# Side-chain choices for a helical minibinder against a C1q domain

A surface built from β-strands poses a chemical problem for a helical binder, which must cover exposed nonpolar side chains while leaving the polar groups among them with partners or access to water. The site studied here, on a C1q domain-containing protein from *Cyprinodon variegatus*, mixed aromatic and aliphatic residues with hydroxyl, amide and charged groups. Every structure and binding outcome described here was computed, and none was measured.

Target sequence: TVDPLSACSGELKLAFSAAFSQNGAFGPFDTEVTLKFSEIFSNIGTAYNPSTGIFTAPVRGTYYFRLTVLELRANHTVGVYLYHNSDLILGAFQHSDGLHESTSNAAVLQLEQGDEVFMNLGTGFSLYNDGNNYCTFSGFLLFSM

Starting 64-residue binder: QKLTEEQREELIEILEDLKEAAEENNSPKYKRAEKRFQEFVKESGNLDEIESIVLEVYEESASN

Here is the predicted structure of the unmutated complex.
Amino acid sequence: TVDPLSACSGELKLAFSAAFSQNGAFGPFDTEVTLKFSEIFSNIGTAYNPSTGIFTAPVRGTYYFRLTVLELRANHTVGVYLYHNSDLILGAFQHSDGLHESTSNAAVLQLEQGDEVFMNLGTGFSLYNDGNNYCTFSGFLLFSM
Amino acid sequence: QKLTEEQREELIEILEDLKEAAEENNSPKYKRAEKRFQEFVKESGNLDEIESIVLEVYEESASN
């Protein structure tokens, strides 16, 4: 069978961009919760699964990921972690003073085929969303290896 | 705040080191470049400009 990721050119394109779709306050919870970014803006190569919230690398390579989250309720804190498989890579945290302020982070990661990347809401943290897509998760393949 | 010219040059060097290390199969160099990228993001804080440069370095090269 022909591998659809390699069928049209010598250049592989993998990218996704999605927003968190649940409206209102989300969290806090007494355990970490994997965030599902189900408002899909793009999912080229279909490597992001909005039902699980997991990006799965279809090829070995270097990938870029970016995340943005927000809490706007005063005296609440947003806090998320980015994972590569079982490894915590980075986080983004912001204590809210009641204004529309977001926190973002980005990473480049070497992934093997089948490796998973996802975001968890940290224990005791929360986020806020509405129809303005404040909380986003995106990424793309920089180069295959 | 926009990246200074020195910051733009440093970011480009980090991205070139990533690709060079991958081509050489040099895992320690690759991991060092990954760490440098992460610290650059933390220290500069201008993710929009960082992402724009990442795209220019790799997508322009890939589309030639």

In the starting model, the binder's first helix lay against target Phe143 and Met145, its second crossed the strand from Asn105 to Gln110, and its third covered Tyr64, Arg66, Phe140 and Leu142. Each mutant was built from, and compared with, the current lead, initially this design.

## Tryptophan in place of Tyr30, valine in place of Leu47

With tryptophan in place of Tyr30 and valine in place of Leu47, predicted affinity was higher. On helix 2, the tryptophan kept tyrosine's hydrogen bond to target Thr62 and contact with Gln110, giving up Met145 but reaching Val108 and Leu109. On helix 3, the smaller valine retained target Arg66 and Ser104 while releasing Asn105 and Ala106. The broad indole ring may have buried more nonpolar surface, although either mutation could have contributed. This mutant became the current lead.

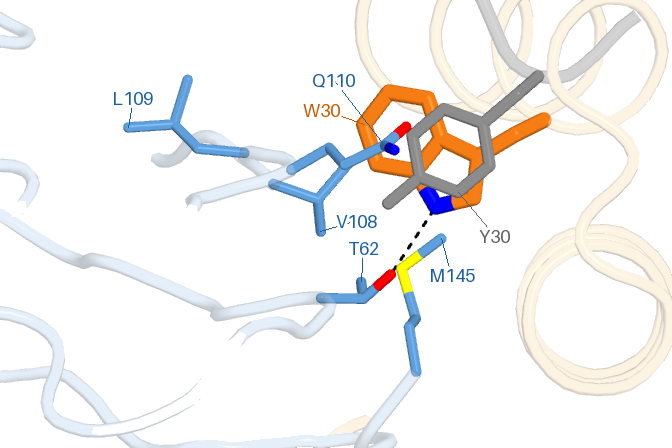
Tryptophan in place of Tyr30 near target Thr62, Val108, Leu109 and Gln110, with the old side chain gray, the new one orange and target residues blue. In every panel, a dashed line is a polar contact in that particular model; only those that persist from model to model count as bonds in the text.

## Methionine in place of Glu51, isoleucine in place of Leu55

Methionine in place of Glu51 and isoleucine in place of Leu55 were computed to be strongly unfavorable. Glu51, on helix 3, had hydrogen-bonded to target Tyr64 and formed a salt bridge with Arg66, while Leu55 had rested on Phe140. The mutant could not be placed reliably on the target, plausibly because methionine cannot replace a carboxylate's polar interactions. It was discarded.

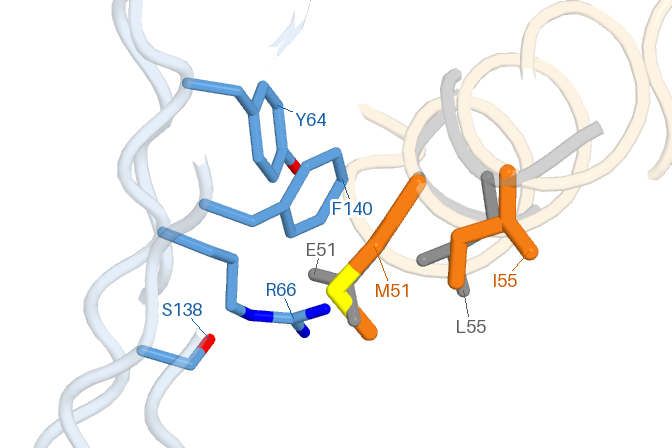
Methionine in place of Glu51 and isoleucine in place of Leu55, overlaid on the earlier pose near target Tyr64, Arg66 and Phe140.

## Phenylalanine in place of Trp30, alanine in place of Ser61

Predicted affinity was lower with phenylalanine in place of Trp30 and alanine in place of Ser61. The smaller ring, lacking a donor, lost the hydrogen bond to target Thr62 and the contact with Val108. Ser61, on helix 3, had grazed target Leu142 and Phe143, whereas alanine made no persistent contact. Reduced coverage at position 30 was a possible cause, and the lead stood.

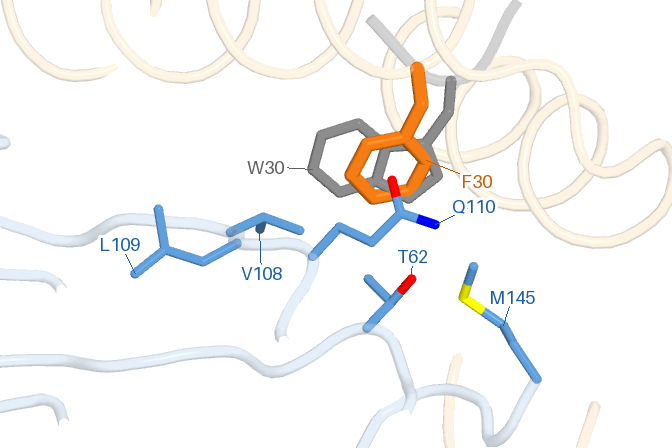
Phenylalanine in place of Trp30 beside target Thr62, Val108, Leu109 and Gln110.

## Isoleucine in place of Glu51, phenylalanine in place of Val54

Isoleucine in place of Glu51, combined with phenylalanine in place of Val54, gave much lower predicted affinity. The binder shifted, and Ile51 met target Ala15 and Phe140 instead of Tyr64 and Arg66. Phe54 kept target Phe140 and Leu142 but lost valine's contact with Tyr64. Removing the charge, adding bulk or both may have displaced helix 3, and neither mutation was kept.

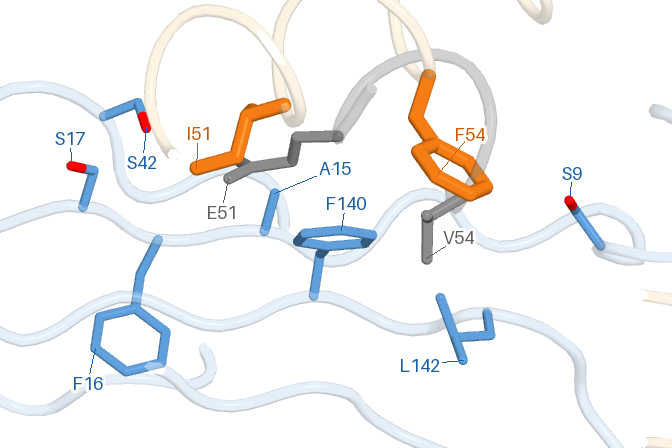
Isoleucine in place of Glu51 and phenylalanine in place of Val54 near target Ala15, Phe140 and Leu142, with the old binder overlaid on the new pose.

## Lysine in place of Tyr58, alanine in place of Ser61

Lysine in place of Tyr58 and alanine in place of Ser61 were computed to be favorable. Like tyrosine, the lysine lay along target Phe140 and Leu142, but it also hydrogen-bonded to the backbone of Leu141, a role suited to a nonpolar stem with a polar tip. Ala61 now settled against target Phe143. Since alanine had also appeared in an unfavorable mutant, lysine was the likelier contributor, though it was not tested alone. The pair became the current lead despite losing the hydrogen bond from Trp30 to target Thr62.

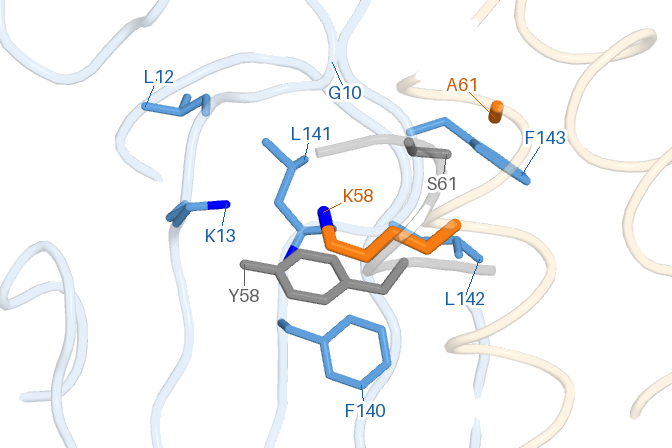
Lysine in place of Tyr58 and alanine in place of Ser61 beside target Phe140, Leu141, Leu142 and Phe143.

## Methionine in place of Glu34, leucine in place of Val54

Predicted affinity fell sharply with methionine in place of Glu34 and leucine in place of Val54. Met34, on helix 2, lay against target Val108, which glutamate had only brushed, and Leu54 kept all of valine's partners. Farther along helix 3, however, Val57 and Ala61 lost target Phe143, and Lys58 lost Leu142. The larger residue at 54 may have propped the helix away from the sheet. The lead was retained.

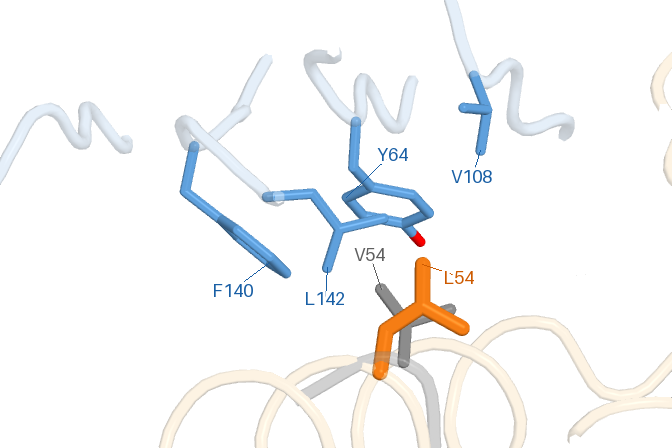
Leucine in place of Val54 among target Tyr64, Val108, Phe140 and Leu142.

## Valine in place of Gln38, proline in place of Leu55

Valine in place of Gln38 and proline in place of Leu55 were computed to be highly unfavorable. Val38, on helix 2, touched target Ala106 but could not reproduce glutamine's hydrogen bond to its backbone. Pro55 lost target Phe140 and, lacking an amide hydrogen, may have distorted helix 3. The pose moved, drawing binder Phe37 off target Ala106 and Ala107, and the mutant was dropped.

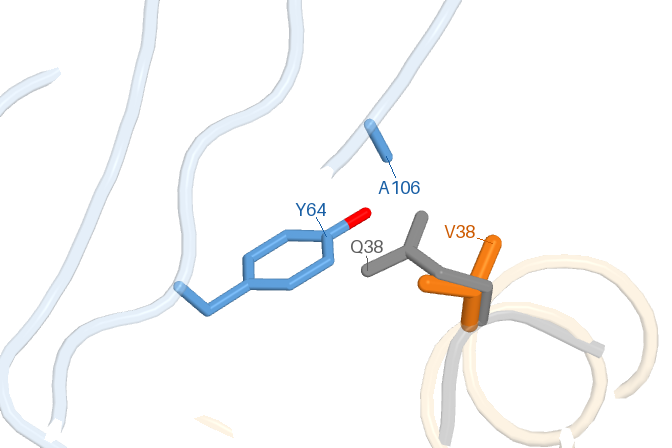
Valine in place of Gln38 near target Tyr64 and Ala106, with the old binder overlaid on the new pose.

## Arginine in place of Lys19, leucine in place of Ala22

Arginine in place of Lys19 and leucine in place of Ala22 left predicted affinity essentially unchanged. On helix 1, arginine rested on target Phe143 as lysine had, while leucine added Phe143 and Ser144 to alanine's contact with Met145. The extra coverage brought no evident benefit, and the lead stayed.

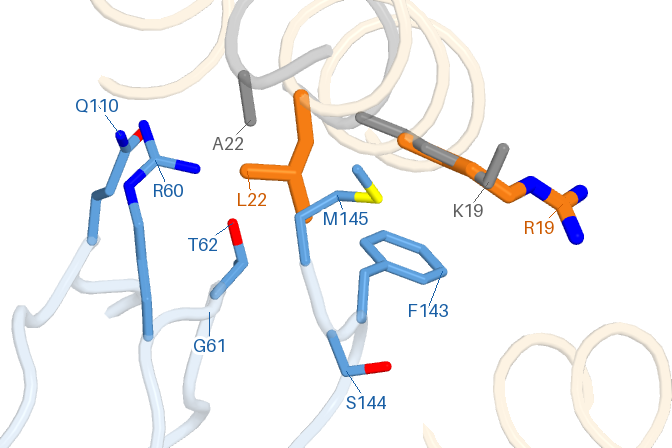
Arginine in place of Lys19 and leucine in place of Ala22 near target Phe143, Ser144 and Met145.

## Leucine in place of Ala22, glutamine in place of Glu34

Leucine in place of Ala22 with glutamine in place of Glu34 was computed to be neutral. Leu22 again spread over target Phe143 to Met145, and Gln34 hydrogen-bonded to the backbone of Val108, where glutamate had made only glancing contact. Such a bond may merely replace one to water. Neither mutation was adopted.

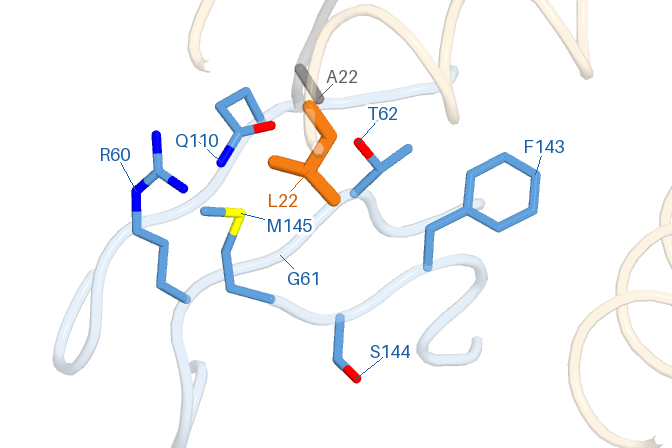
Leucine in place of Ala22 beside target Phe143, Ser144 and Met145.

## Glutamine in place of Ser52, alanine in place of Glu59

Predicted affinity was about the same with glutamine in place of Ser52 and alanine in place of Glu59. Neither helix 3 position engaged the target consistently before or after mutation, which probably explained the tolerance. The lead was kept.

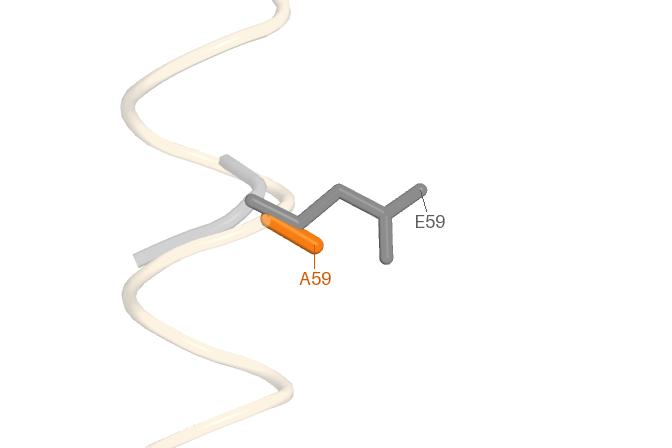
Alanine in place of Glu59, with no target residue close enough to be drawn.

## Alanine in place of Lys19, tyrosine in place of Gln38

Alanine in place of Lys19 and tyrosine in place of Gln38 lowered predicted affinity. Ala19 still touched target Phe143, but Tyr38 exchanged the backbone hydrogen bond at Ala106 for contact with Leu90. Binder Phe37 also lost target Tyr64, and Ala61 lost Phe143. Glutamine's amide may suit the exposed backbone better than a ring does, though the shorter residue at 19 could also have mattered. The mutant was set aside.

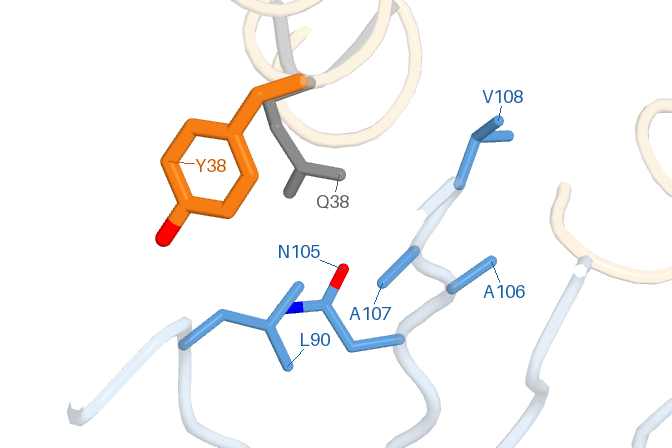
Tyrosine in place of Gln38 near target Leu90, Asn105 and Ala106.

## Glutamine in place of Glu34, glutamine in place of Ser63

Glutamine in place of both Glu34 and Ser63 made little difference to predicted affinity. This time Gln34 only skimmed target Val108, as glutamate had, so its earlier hydrogen bond seemed unreliable. Position 63 had no lasting target contact in either form, and the lead remained.

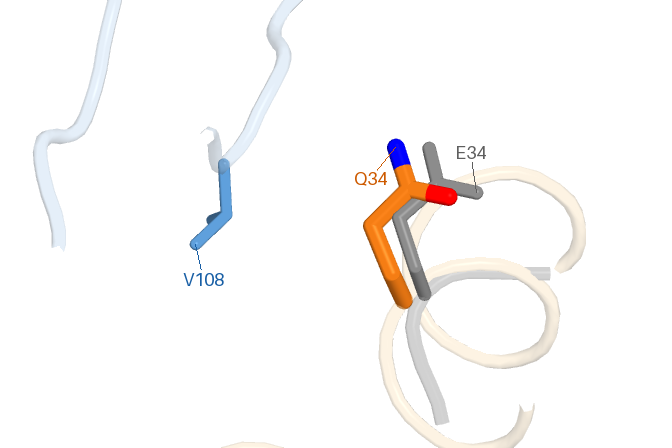
Glutamine in place of Glu34 beside target Val108.

## Aspartate in place of Ala22, serine in place of Val57

Aspartate in place of Ala22 and serine in place of Val57 were computed to be roughly neutral. Asp22 kept target Met145 and gained hydrogen bonds to Thr62 and Gln110, while Ser57 largely withdrew from Phe143, which valine had covered. A polar gain may have offset a nonpolar loss, or both may have been minor. The pair was not carried forward.

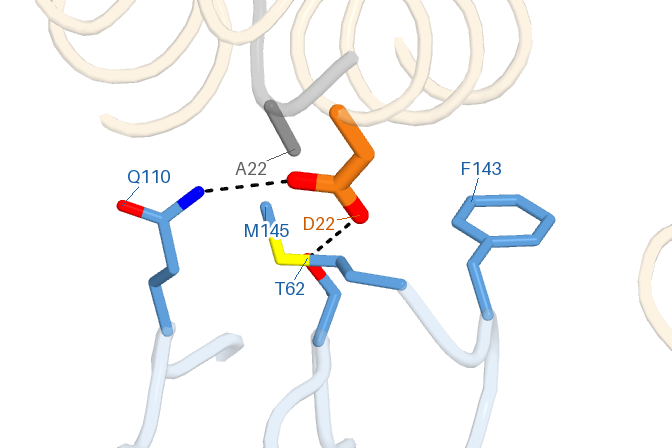
Aspartate in place of Ala22 near target Thr62, Gln110 and Met145.

## Serine in place of Lys58, methionine in place of Ala62

With serine in place of Lys58 and methionine in place of Ala62, predicted affinity declined. Serine scarcely reached target Phe140 to Leu142 and lost the backbone hydrogen bond, and binder Val57 left Phe143. Met62 only traded faint contact with target Glu11 for faint contact with Leu12 and Lys13. Position 58 therefore appeared to need length, and the lead held.

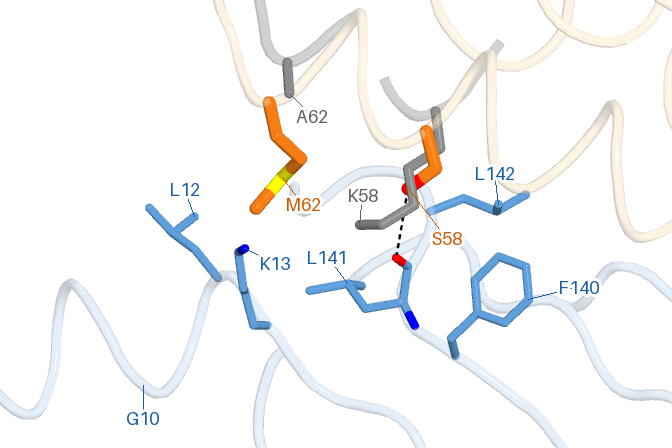
Serine in place of Lys58 and methionine in place of Ala62 near target Leu12, Lys13, Phe140, Leu141 and Leu142.

## Glutamate in place of Leu15, isoleucine in place of Ala22

Glutamate in place of Leu15 and isoleucine in place of Ala22 were computed to be very unfavorable. Binder Leu15 had only grazed target Phe143 and Ala22 had touched Met145, yet the mutant yielded no dependable bound structure. These modest contacts did not explain the loss; a charge at 15 or β-branching at 22 might have disturbed the binder's own fold. Both mutations were rejected.

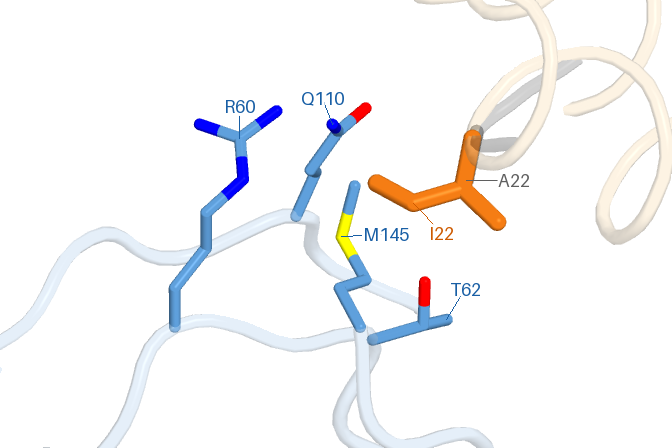
Isoleucine in place of Ala22, overlaid on the earlier pose near target Arg60, Thr62, Gln110 and Met145.

## Tyrosine in place of Trp30, methionine in place of Val54

Predicted affinity was far lower with tyrosine in place of Trp30 and methionine in place of Val54. Tyrosine hydrogen-bonded to target Thr62 but surrendered Val108 and Leu109. Met54 kept valine's partners, yet binder residues 57, 58 and 61 lost the same contacts as in the Leu54 mutant. This recurrence suggested crowding at 54, perhaps compounded by the smaller ring at 30. The lead was unchanged.

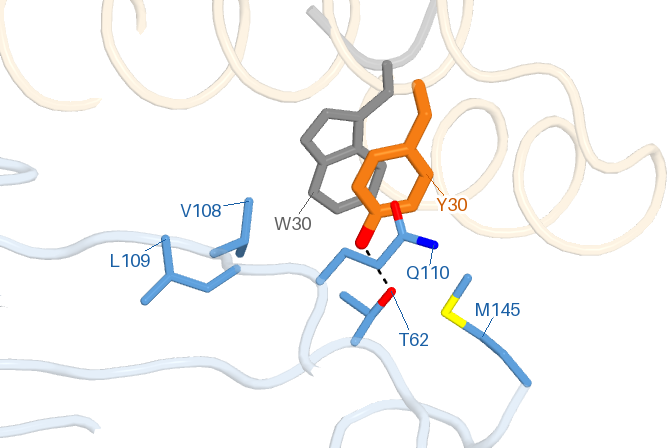
Tyrosine in place of Trp30 beside target Thr62, Val108, Leu109 and Gln110.

## Isoleucine in place of Glu34, arginine in place of Phe37

Isoleucine in place of Glu34 and arginine in place of Phe37 greatly reduced predicted affinity. Glu34 had been marginal at target Val108, but Phe37 had covered Tyr64 and Ala106 through Val108. No convincing complex emerged, possibly because this largely nonpolar patch could not accommodate a charge. The mutant was abandoned.

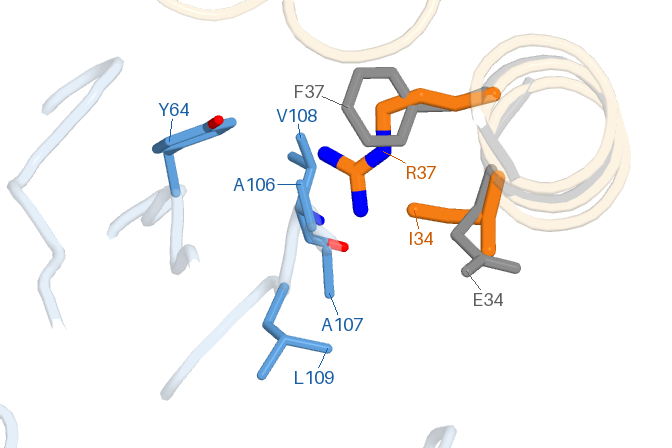
Isoleucine in place of Glu34 and arginine in place of Phe37, overlaid on the earlier pose near target Tyr64, Ala106, Ala107 and Val108.

## Leucine in place of Ala22, tryptophan in place of Phe37

Leucine in place of Ala22 and tryptophan in place of Phe37 produced no appreciable change in predicted affinity. Trp37 preserved phenylalanine's contacts and hydrogen-bonded to the backbone of target Ala106. Leu22 reached beyond Met145 to target Gly61, Gln110, Phe143 and Ser144, while binder Ala61 lost Phe143. Either ring seemed acceptable at 37, and the lead was retained.

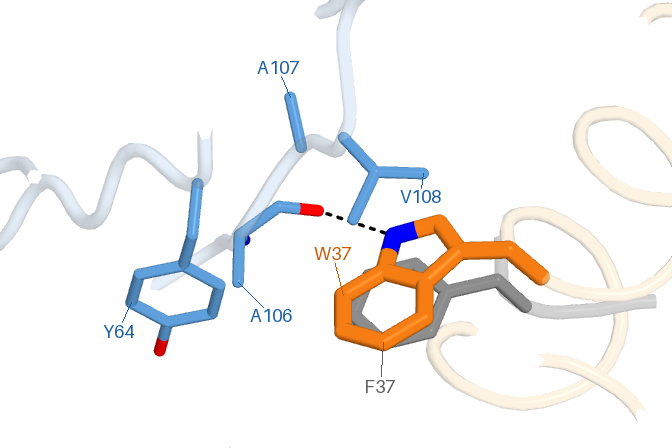
Tryptophan in place of Phe37 against target Tyr64, Ala106, Ala107 and Val108.

## Arginine in place of Lys19, arginine in place of Lys58

Arginine in place of both Lys19 and Lys58 was computed to be neither favorable nor unfavorable. Arg19 remained on target Phe143, and Arg58 covered Phe140 and Leu142 without lysine's hydrogen bond to Leu141. That bond thus appeared dispensable when a long, positively charged side chain remained. Neither arginine was kept.

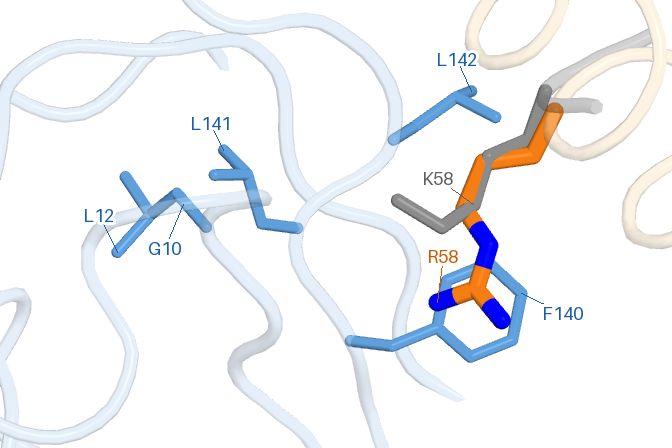
Arginine in place of Lys58 near target Phe140, Leu141 and Leu142.

## The resulting design and the preferences of the site

The best design carried tryptophan in place of Tyr30, valine in place of Leu47, lysine in place of Tyr58 and alanine in place of Ser61. Its interface was modelled with confidence, and its predicted affinity was far higher than that of the starting design.

Final sequence: QKLTEEQREELIEILEDLKEAAEENNSPKWKRAEKRFQEFVKESGNVDEIESIVLEVKEEAASN

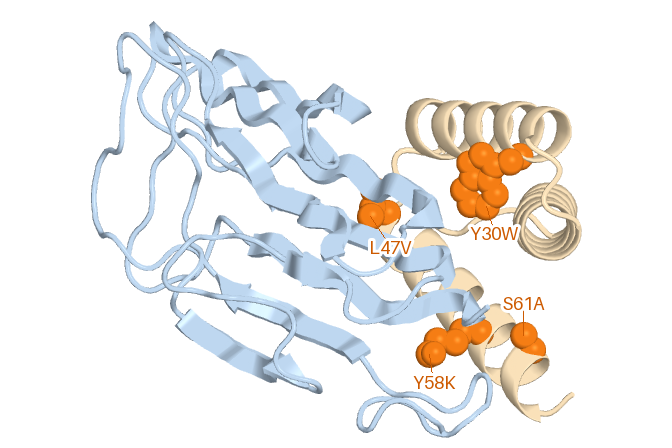
The final complex, with the target pale blue, the binder pale orange and side chains that differ from the start as orange spheres.

Because mutations came in pairs, preferences at individual positions remained inferences. On helix 2, the predictions favored tryptophan at 30 across target Thr62 and Val108 to Gln110, an aromatic ring at 37 over Tyr64 and Ala106 to Val108, and glutamine at 38 facing the Ala106 backbone. On helix 3, they favored keeping Asp48 and Glu51 opposite target Arg66, with Val47 alongside and Glu51 also bonding to Tyr64. The target's nonpolar stretch from Phe140 to Phe143 was best matched by compact valine at 54, leucine at 55, lysine or arginine at 58 and alanine at 61.

Binder positions 52, 59 and 63 tolerated the changes tried, and added contacts at 22 and 34 brought no predicted gain. The predictions argued against a nonpolar residue at 51, anything larger than valine at 54, a short side chain at 58 and proline within helix 3, and against replacing Leu15 or Phe37 with a charged residue.